Client: A tyrosine stands out on this helical surface, among small side chains and charged ones. It belongs to my target, a hemerythrin domain-containing protein from Streptosporangiales.

The target sequence: MHLRLREELAALREDVDTHLDGGPRRPRDLRTHCLAFCSALQRHHTGEDGGAFPALAEQFPGLRPVLDELRRDHVLVEDSLRRLQALLDDLDEKADATEVRTELDSLAALMETHFVYEEKRIVAALNGLKVPGWDRTRPDFLRIG

My starting minibinder: SREEELERIFERVKRRYEELKRRGFRSELADVAFEVLERLRRSADRRFYAAYLRHIERYFEGL

Computed backbone of the complex, before any changes:
Amino acid sequence: MHLRLREELAALREDVDTHLDGGPRRPRDLRTHCLAFCSALQRHHTGEDGGAFPALAEQFPGLRPVLDELRRDHVLVEDSLRRLQALLDDLDEKADATEVRTELDSLAALMETHFVYEEKRIVAALNGLKVPGWDRTRPDFLRIG
Amino acid sequence: SREEELERIFERVKRRYEELKRRGFRSELADVAFEVLERLRRSADRRFYAAYLRHIERYFEGL
Repeated sequence: MHLRLREELAALREDVDTHLDGGPRRPRDLRTHCLAFCSALQRHHTGEDGGAFPALAEQFPGLRPVLDELRRDHVLVEDSLRRLQALLDDLDEKADATEVRTELDSLAALMETHFVYEEKRIVAALNGLKVPGWDRTRPDFLRIG
Repeated sequence: SREEELERIFERVKRRYEELKRRGFRSELADVAFEVLERLRRSADRRFYAAYLRHIERYFEGL
């Protein structure tokens, strides 16, 4: 799951770099790519906050401090996505793609620590515990790791 | 140079991290953050390393 989001973010950052280097891509194509990534990331965190994390907190009460930390990070990510979307709304031709790159770099930094921590804490806990019915029913929260 | 500046920031961040640990601060998230920082320090993507380094600097200052 997170590998795909990491790859998509890296591809988006490369697309922004190409645009800034004078590439022939239309500004609308860059905006569309950025907004598609924002939407994918928002859906991922909405699914975690509204489904997977509550289910984990119920079944694994010892994870609640970890899940609280992860939800706090999601607030920071939402703030970053709002700033990115505002930059994209003001984007005409070549306006402020440098600011888009700066915001994407900041988002990527936040996400890297967030993903590594989430994968370490959630995967380790799940691997250490057996949950009845878990292997036959795969709720959405199993897709986060 | 740019790389010399990044090295000075890294040493400052490393000292802060070690200071936090000496005071008994324990955070697996902070440990992960520093592990990732060390890995990225050796990476070819110098712009991302610089962005990550400044992110971690701000994070550790707030601890």

Consultant: That is the target's Tyr117, which the binder's second helix covers, while its third helix lies across the target's Ala108 and Ala109. Every structure and effect I describe is a model's prediction, plausible but unverified by measurement.

Client: Before I order glutamate 28 to aspartate with phenylalanine 48 to methionine, does the pair hurt binding?

Consultant: Yes, predicted binding suffers badly, and no reliable pose remains. Glu28 ordinarily touches the target's Tyr117 and forms a salt bridge with Arg121, while Phe48 rests on Arg13, Ala108 and Ala109. Aspartate has less reach and methionine lacks the ring, but either could be responsible.

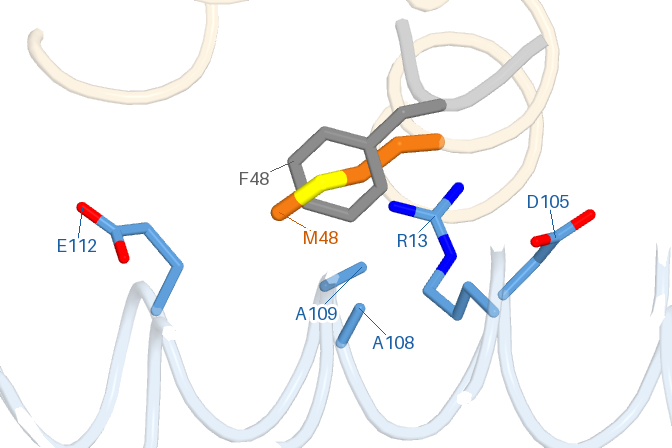
Phenylalanine 48 to methionine near the target's Arg13, Ala108 and Ala109, with the old side chain gray, the new one orange and target residues blue. Here and below, any dashes link polar atoms that lie close in one sampled model; some don't hold up in repeat predictions, and the text doesn't count them.

Client: Does the arginine 26 to lysine variant lose affinity?

Consultant: No, predicted affinity is preserved. Neither side chain at this loop position keeps in contact with the target. The starting design remains the reference, the one to beat.

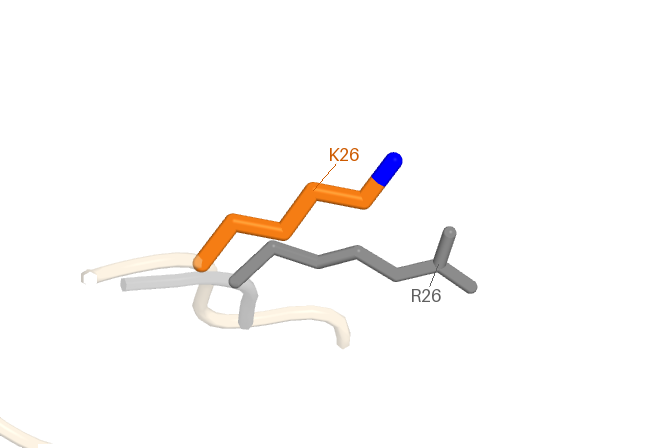
Arginine 26 to lysine, with no target residue close enough to draw.

Client: Does leucine 29 to alanine reduce affinity?

Consultant: Yes, the prediction drops sharply. Leu29, on the second helix, lies against the target's Glu69 and Tyr117. With alanine the binder has no dependable placement, probably because a methyl group cannot fill that space.

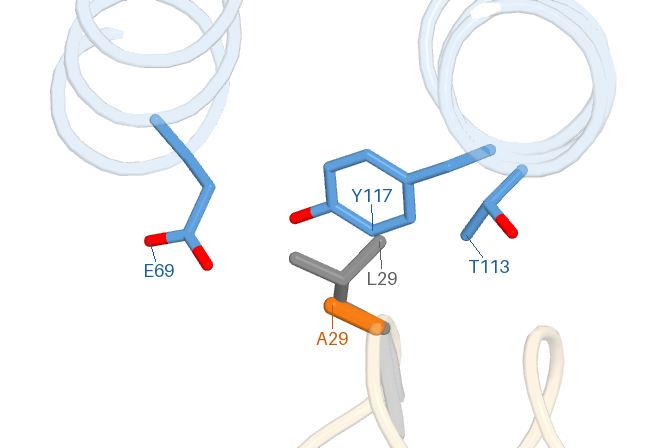
Leucine 29 to alanine, overlaid on the earlier pose, beside the target's Glu69, Thr113 and Tyr117.

Client: Is the alanine 44 to proline variant a stronger binder than the reference?

Consultant: No, they compute as roughly equivalent. Proline restricts the backbone, but this loop residue makes no lasting target contact either way.

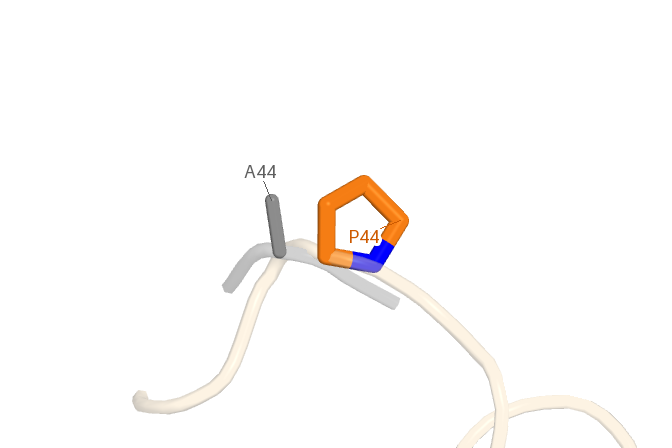
Alanine 44 to proline, with no target residue within drawing range.

Client: Suppose valine 36 to aspartate were present. Would the binder be poorer?

Consultant: Yes, far poorer in the model, with no trustworthy pose. Val36, on the second helix, meets the target's Val116. Aspartate would put a charge against that nonpolar patch and near the target's Glu112, both likely unfavorable.

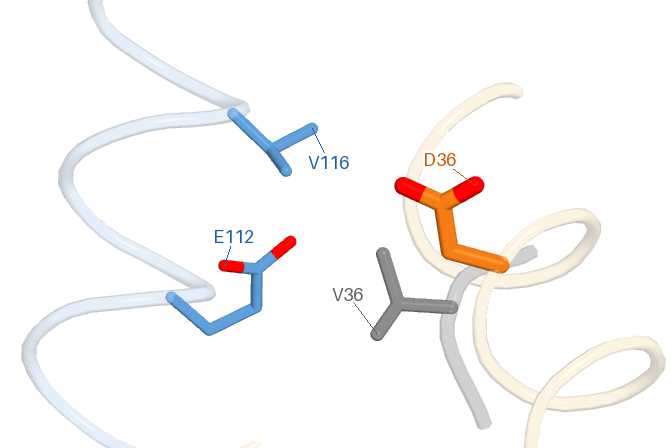
Valine 36 to aspartate by the target's Glu112 and Val116.

Client: Is valine 32 to isoleucine bad news for binding?

Consultant: Yes, very bad news by prediction. Val32, on the same helix, nestles against the target's Val116 and Tyr117. Isoleucine adds only one carbon, yet the pose becomes uncertain, suggesting there is little spare room.

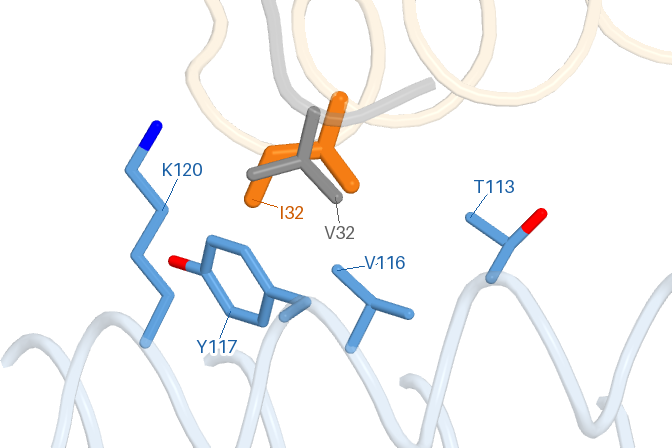
Valine 32 to isoleucine among the target's Thr113, Val116, Tyr117 and Lys120.

Client: Would ordering valine 32 to leucine with histidine 55 to asparagine hurt binding?

Consultant: Yes, modelled binding suffers severely, leaving no clear pose. Leucine may crowd Val116 and Tyr117, as isoleucine seems to. But His55, on the third helix, rests on the target's Ala109 and Leu110, and shrinking it could also matter.

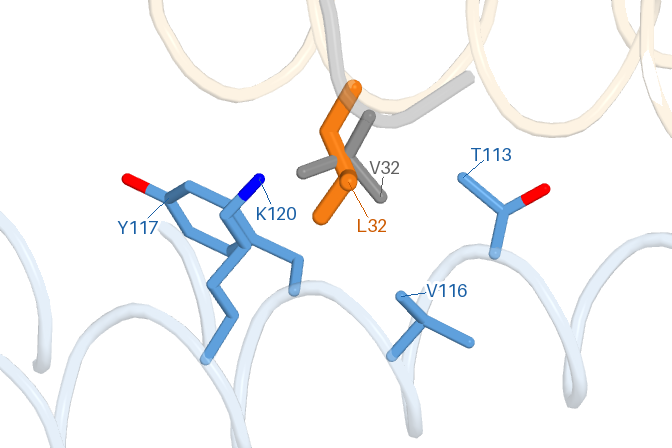
Valine 32 to leucine near the target's Thr113, Val116, Tyr117 and Lys120.

Client: Does the variant with glutamate 28 to lysine and phenylalanine 48 to glutamate lose affinity?

Consultant: Yes, much of the expected affinity is lost, along with any convincing pose. Lysine replaces the salt bridge to the target's Arg121 with a like charge, and glutamate puts an acid where a ring covered Ala108 and Ala109. Either is a plausible cause.

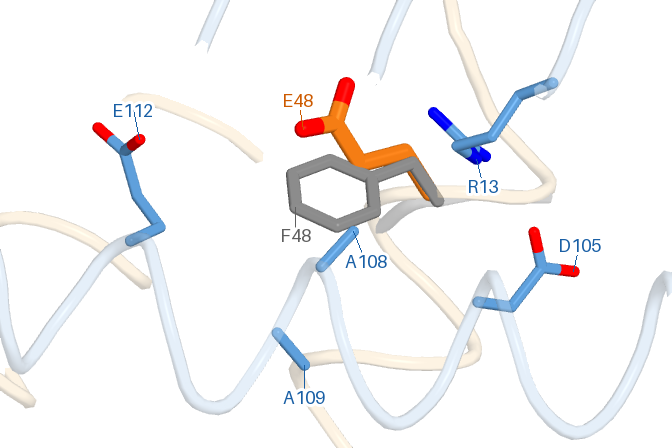
Phenylalanine 48 to glutamate, overlaid on the earlier pose, near the target's Arg13, Ala108 and Ala109.

Client: Does leucine 29 to methionine reduce affinity?

Consultant: No, it raises predicted affinity, and this variant becomes the reference. Methionine touches the target's Glu69 and Tyr117, just as leucine does, so the contacts alone don't explain the gain. Its longer, flexible chain may fit more comfortably.

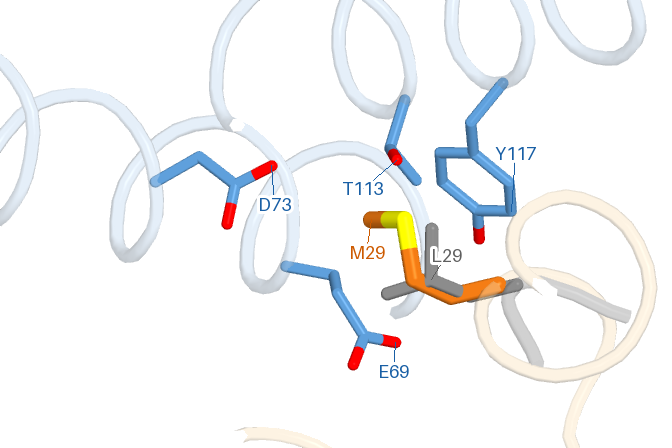
Leucine 29 to methionine beside the target's Glu69, Asp73, Thr113 and Tyr117.

Client: Is the variant with phenylalanine 48 to leucine and histidine 55 to arginine stronger than that reference?

Consultant: Yes, it is predicted to be stronger, and both mutations carry forward. Leu48 keeps the contacts with the target's Ala108 and Ala109, and Arg55 those with Ala109 and Leu110. Elsewhere, the binder's Arg47 now leans on the target's Asp105, and its Asp45 regains a salt bridge to Arg13 that the starting design had. The third helix may sit better, but I can't credit either mutation alone.

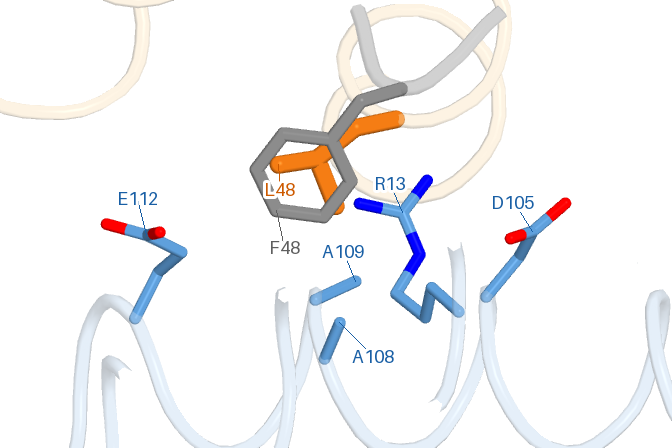
Phenylalanine 48 to leucine near the target's Arg13, Ala108 and Ala109.

Client: Suppose we add methionine 29 to tyrosine. Would the binder be poorer?

Consultant: No, a better one in the model, and it is the new reference. In the preceding design, Met29 holds steady contact only with the target's Tyr117. Tyrosine also reaches Glu69, Asp73 and Thr113, and hydrogen bonds to Asp73. A ring with a polar tip seems to suit this nonpolar spot edged by acids.

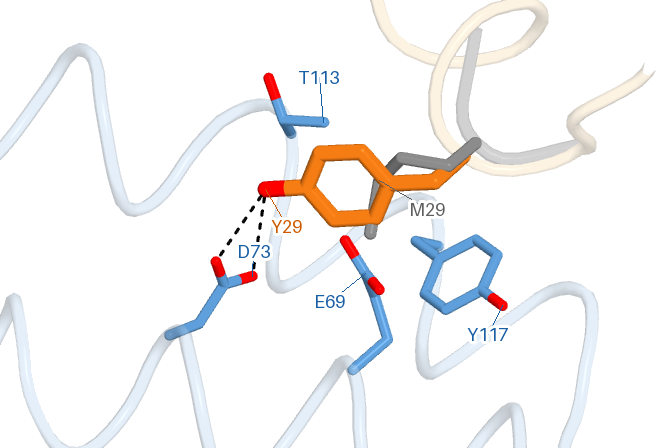
Methionine 29 to tyrosine among the target's Glu69, Asp73, Thr113 and Tyr117.

Client: Is alanine 51 to leucine bad news?

Consultant: Yes, computed binding weakens, so Ala51 stays. Both side chains touch the target's Asp105 from the third helix. Leucine finds no new partner, and its greasy bulk may be awkward beside that acid.

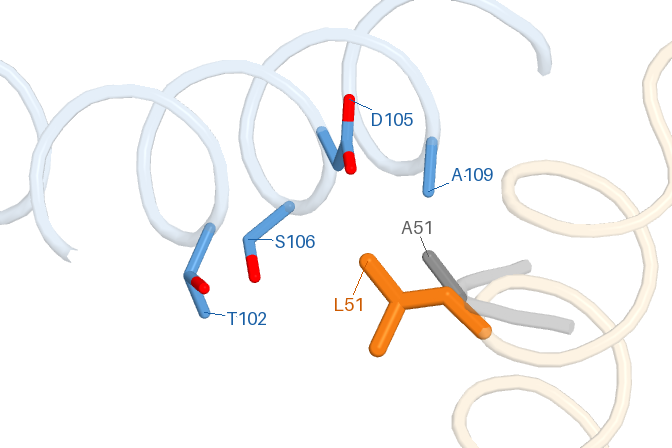
Alanine 51 to leucine near the target's Thr102, Asp105, Ser106 and Ala109.

Client: Before glutamate 11 to glutamine with tyrosine 52 to valine goes on the order sheet, does it hurt?

Consultant: Yes, predicted binding suffers. Tyr52, on the third helix, lies against the target's Ala109 and Glu112 and hydrogen bonds to Thr113; valine keeps only Ala109. The binder's Val36 gains contact with Thr113 while its Tyr29 loses it. Position 11, on the first helix, has no stable target contact, so I suspect the missing tyrosine, though it isn't tested alone.

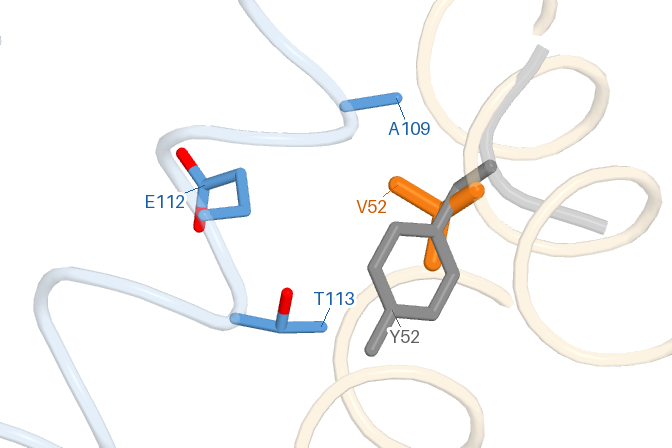
Tyrosine 52 to valine by the target's Ala109, Glu112 and Thr113.

Client: Does the valine 32 to alanine variant lose affinity?

Consultant: Yes, the model says affinity is lost. Alanine still touches the target's Tyr117 but no longer reaches Val116. Since isoleucine also fares poorly, this space appears sized for valine.

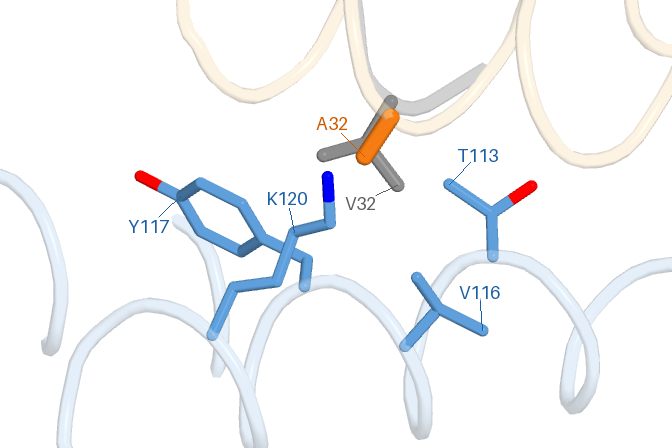
Valine 32 to alanine near the target's Thr113, Val116, Tyr117 and Lys120.

Client: Does alanine 33 to lysine reduce affinity?

Consultant: Yes, it reduces the computed affinity. Ala33, on the second helix, only grazes the target's Thr113. Lysine presses against it, but the binder's Tyr29 stops packing against the target's Asp73. The added bulk may disturb a more valuable contact.

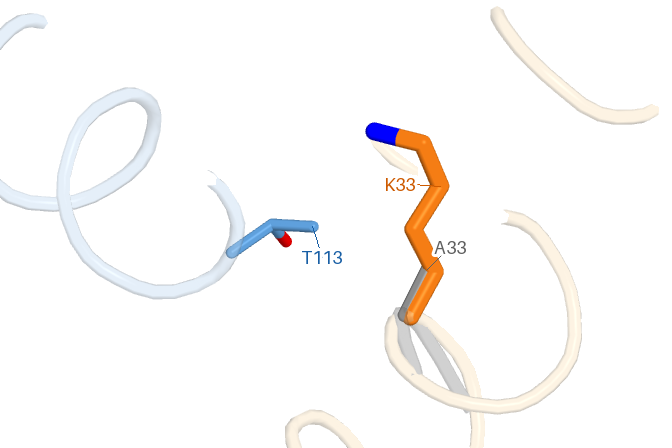
Alanine 33 to lysine beside the target's Thr113.

Client: Is the aspartate 45 to isoleucine variant stronger than the reference?

Consultant: No, it is predicted to be weaker. Asp45, in the loop before the third helix, pairs with the target's Arg13. Uncharged isoleucine hardly brushes that arginine, so the lost salt bridge is the likely reason.

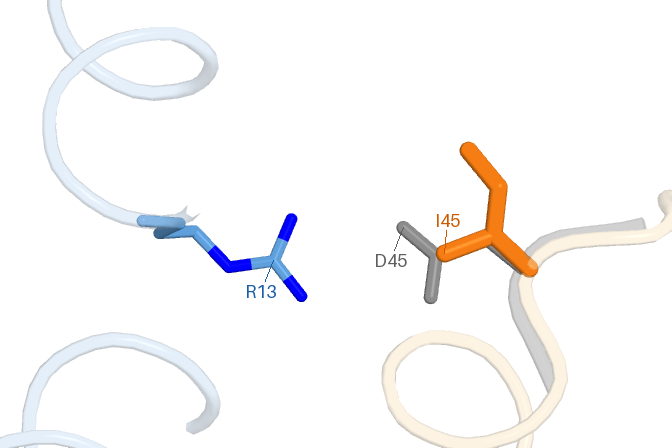
Aspartate 45 to isoleucine next to the target's Arg13.

Client: Suppose tyrosine 59 to phenylalanine were present. Would the binder be poorer?

Consultant: No, it is expected to be about as good. Neither ring at this third-helix position engages the target consistently, so the hydroxyl seems dispensable. The reference is unchanged.

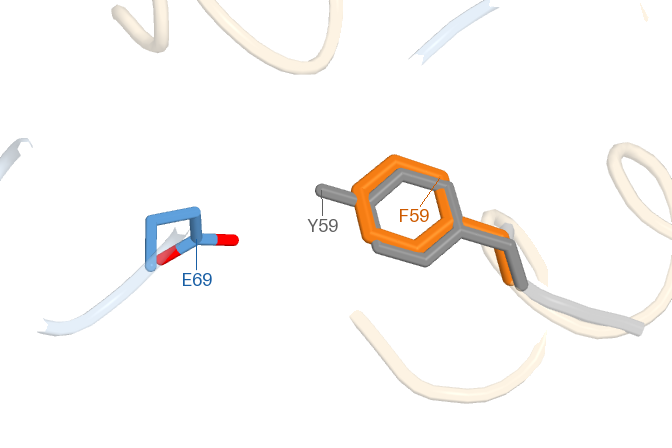
Tyrosine 59 to phenylalanine, with the target's Glu69 drawn.

Client: Which design comes out best overall?

Consultant: The one carrying leucine 29 to tyrosine, phenylalanine 48 to leucine and histidine 55 to arginine. It is predicted to bind far better than the start, with a confidently modelled interface.

Its sequence: SREEELERIFERVKRRYEELKRRGFRSEYADVAFEVLERLRRSADRRLYAAYLRRIERYFEGL

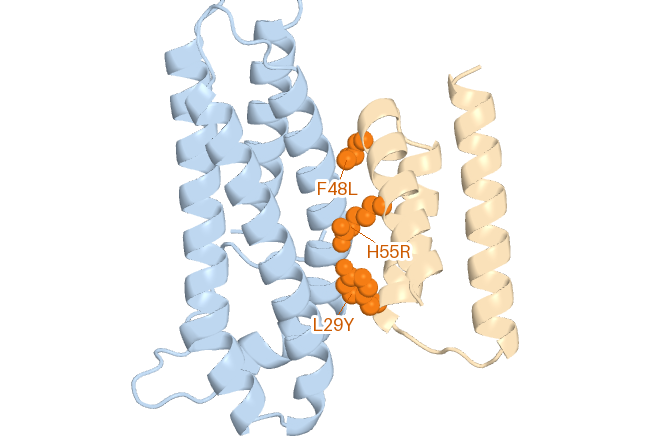
The final complex, target pale blue and binder pale orange, with side chains that differ from the start as orange spheres.

Client: So what does this target want from a binder?

Consultant: The predictions favor close packing ringed by complementary charges. On the binder's second helix, that means tyrosine at 29, covering the target's Tyr117 and bonding to Asp73, with valines at 32 and 36 against Val116. On the third, they favor Leu48 and Arg55 together over the patch from Ala108 to Leu110, and probably Tyr52 bonding to Thr113.

Around the edge, they favor an acid at binder position 45 for the target's Arg13. The final model also pairs the binder's Glu28 with Arg121, Glu35 with Lys120, Arg39 with Glu112, and Arg47 with Asp17 and Asp105, although none is tested singly and Arg47 also lies near the target's like-charged Arg13 and Arg101.

They argue against shrinking binder position 29, resizing 32, putting an acid at 36, or adding bulk at 33 and 51.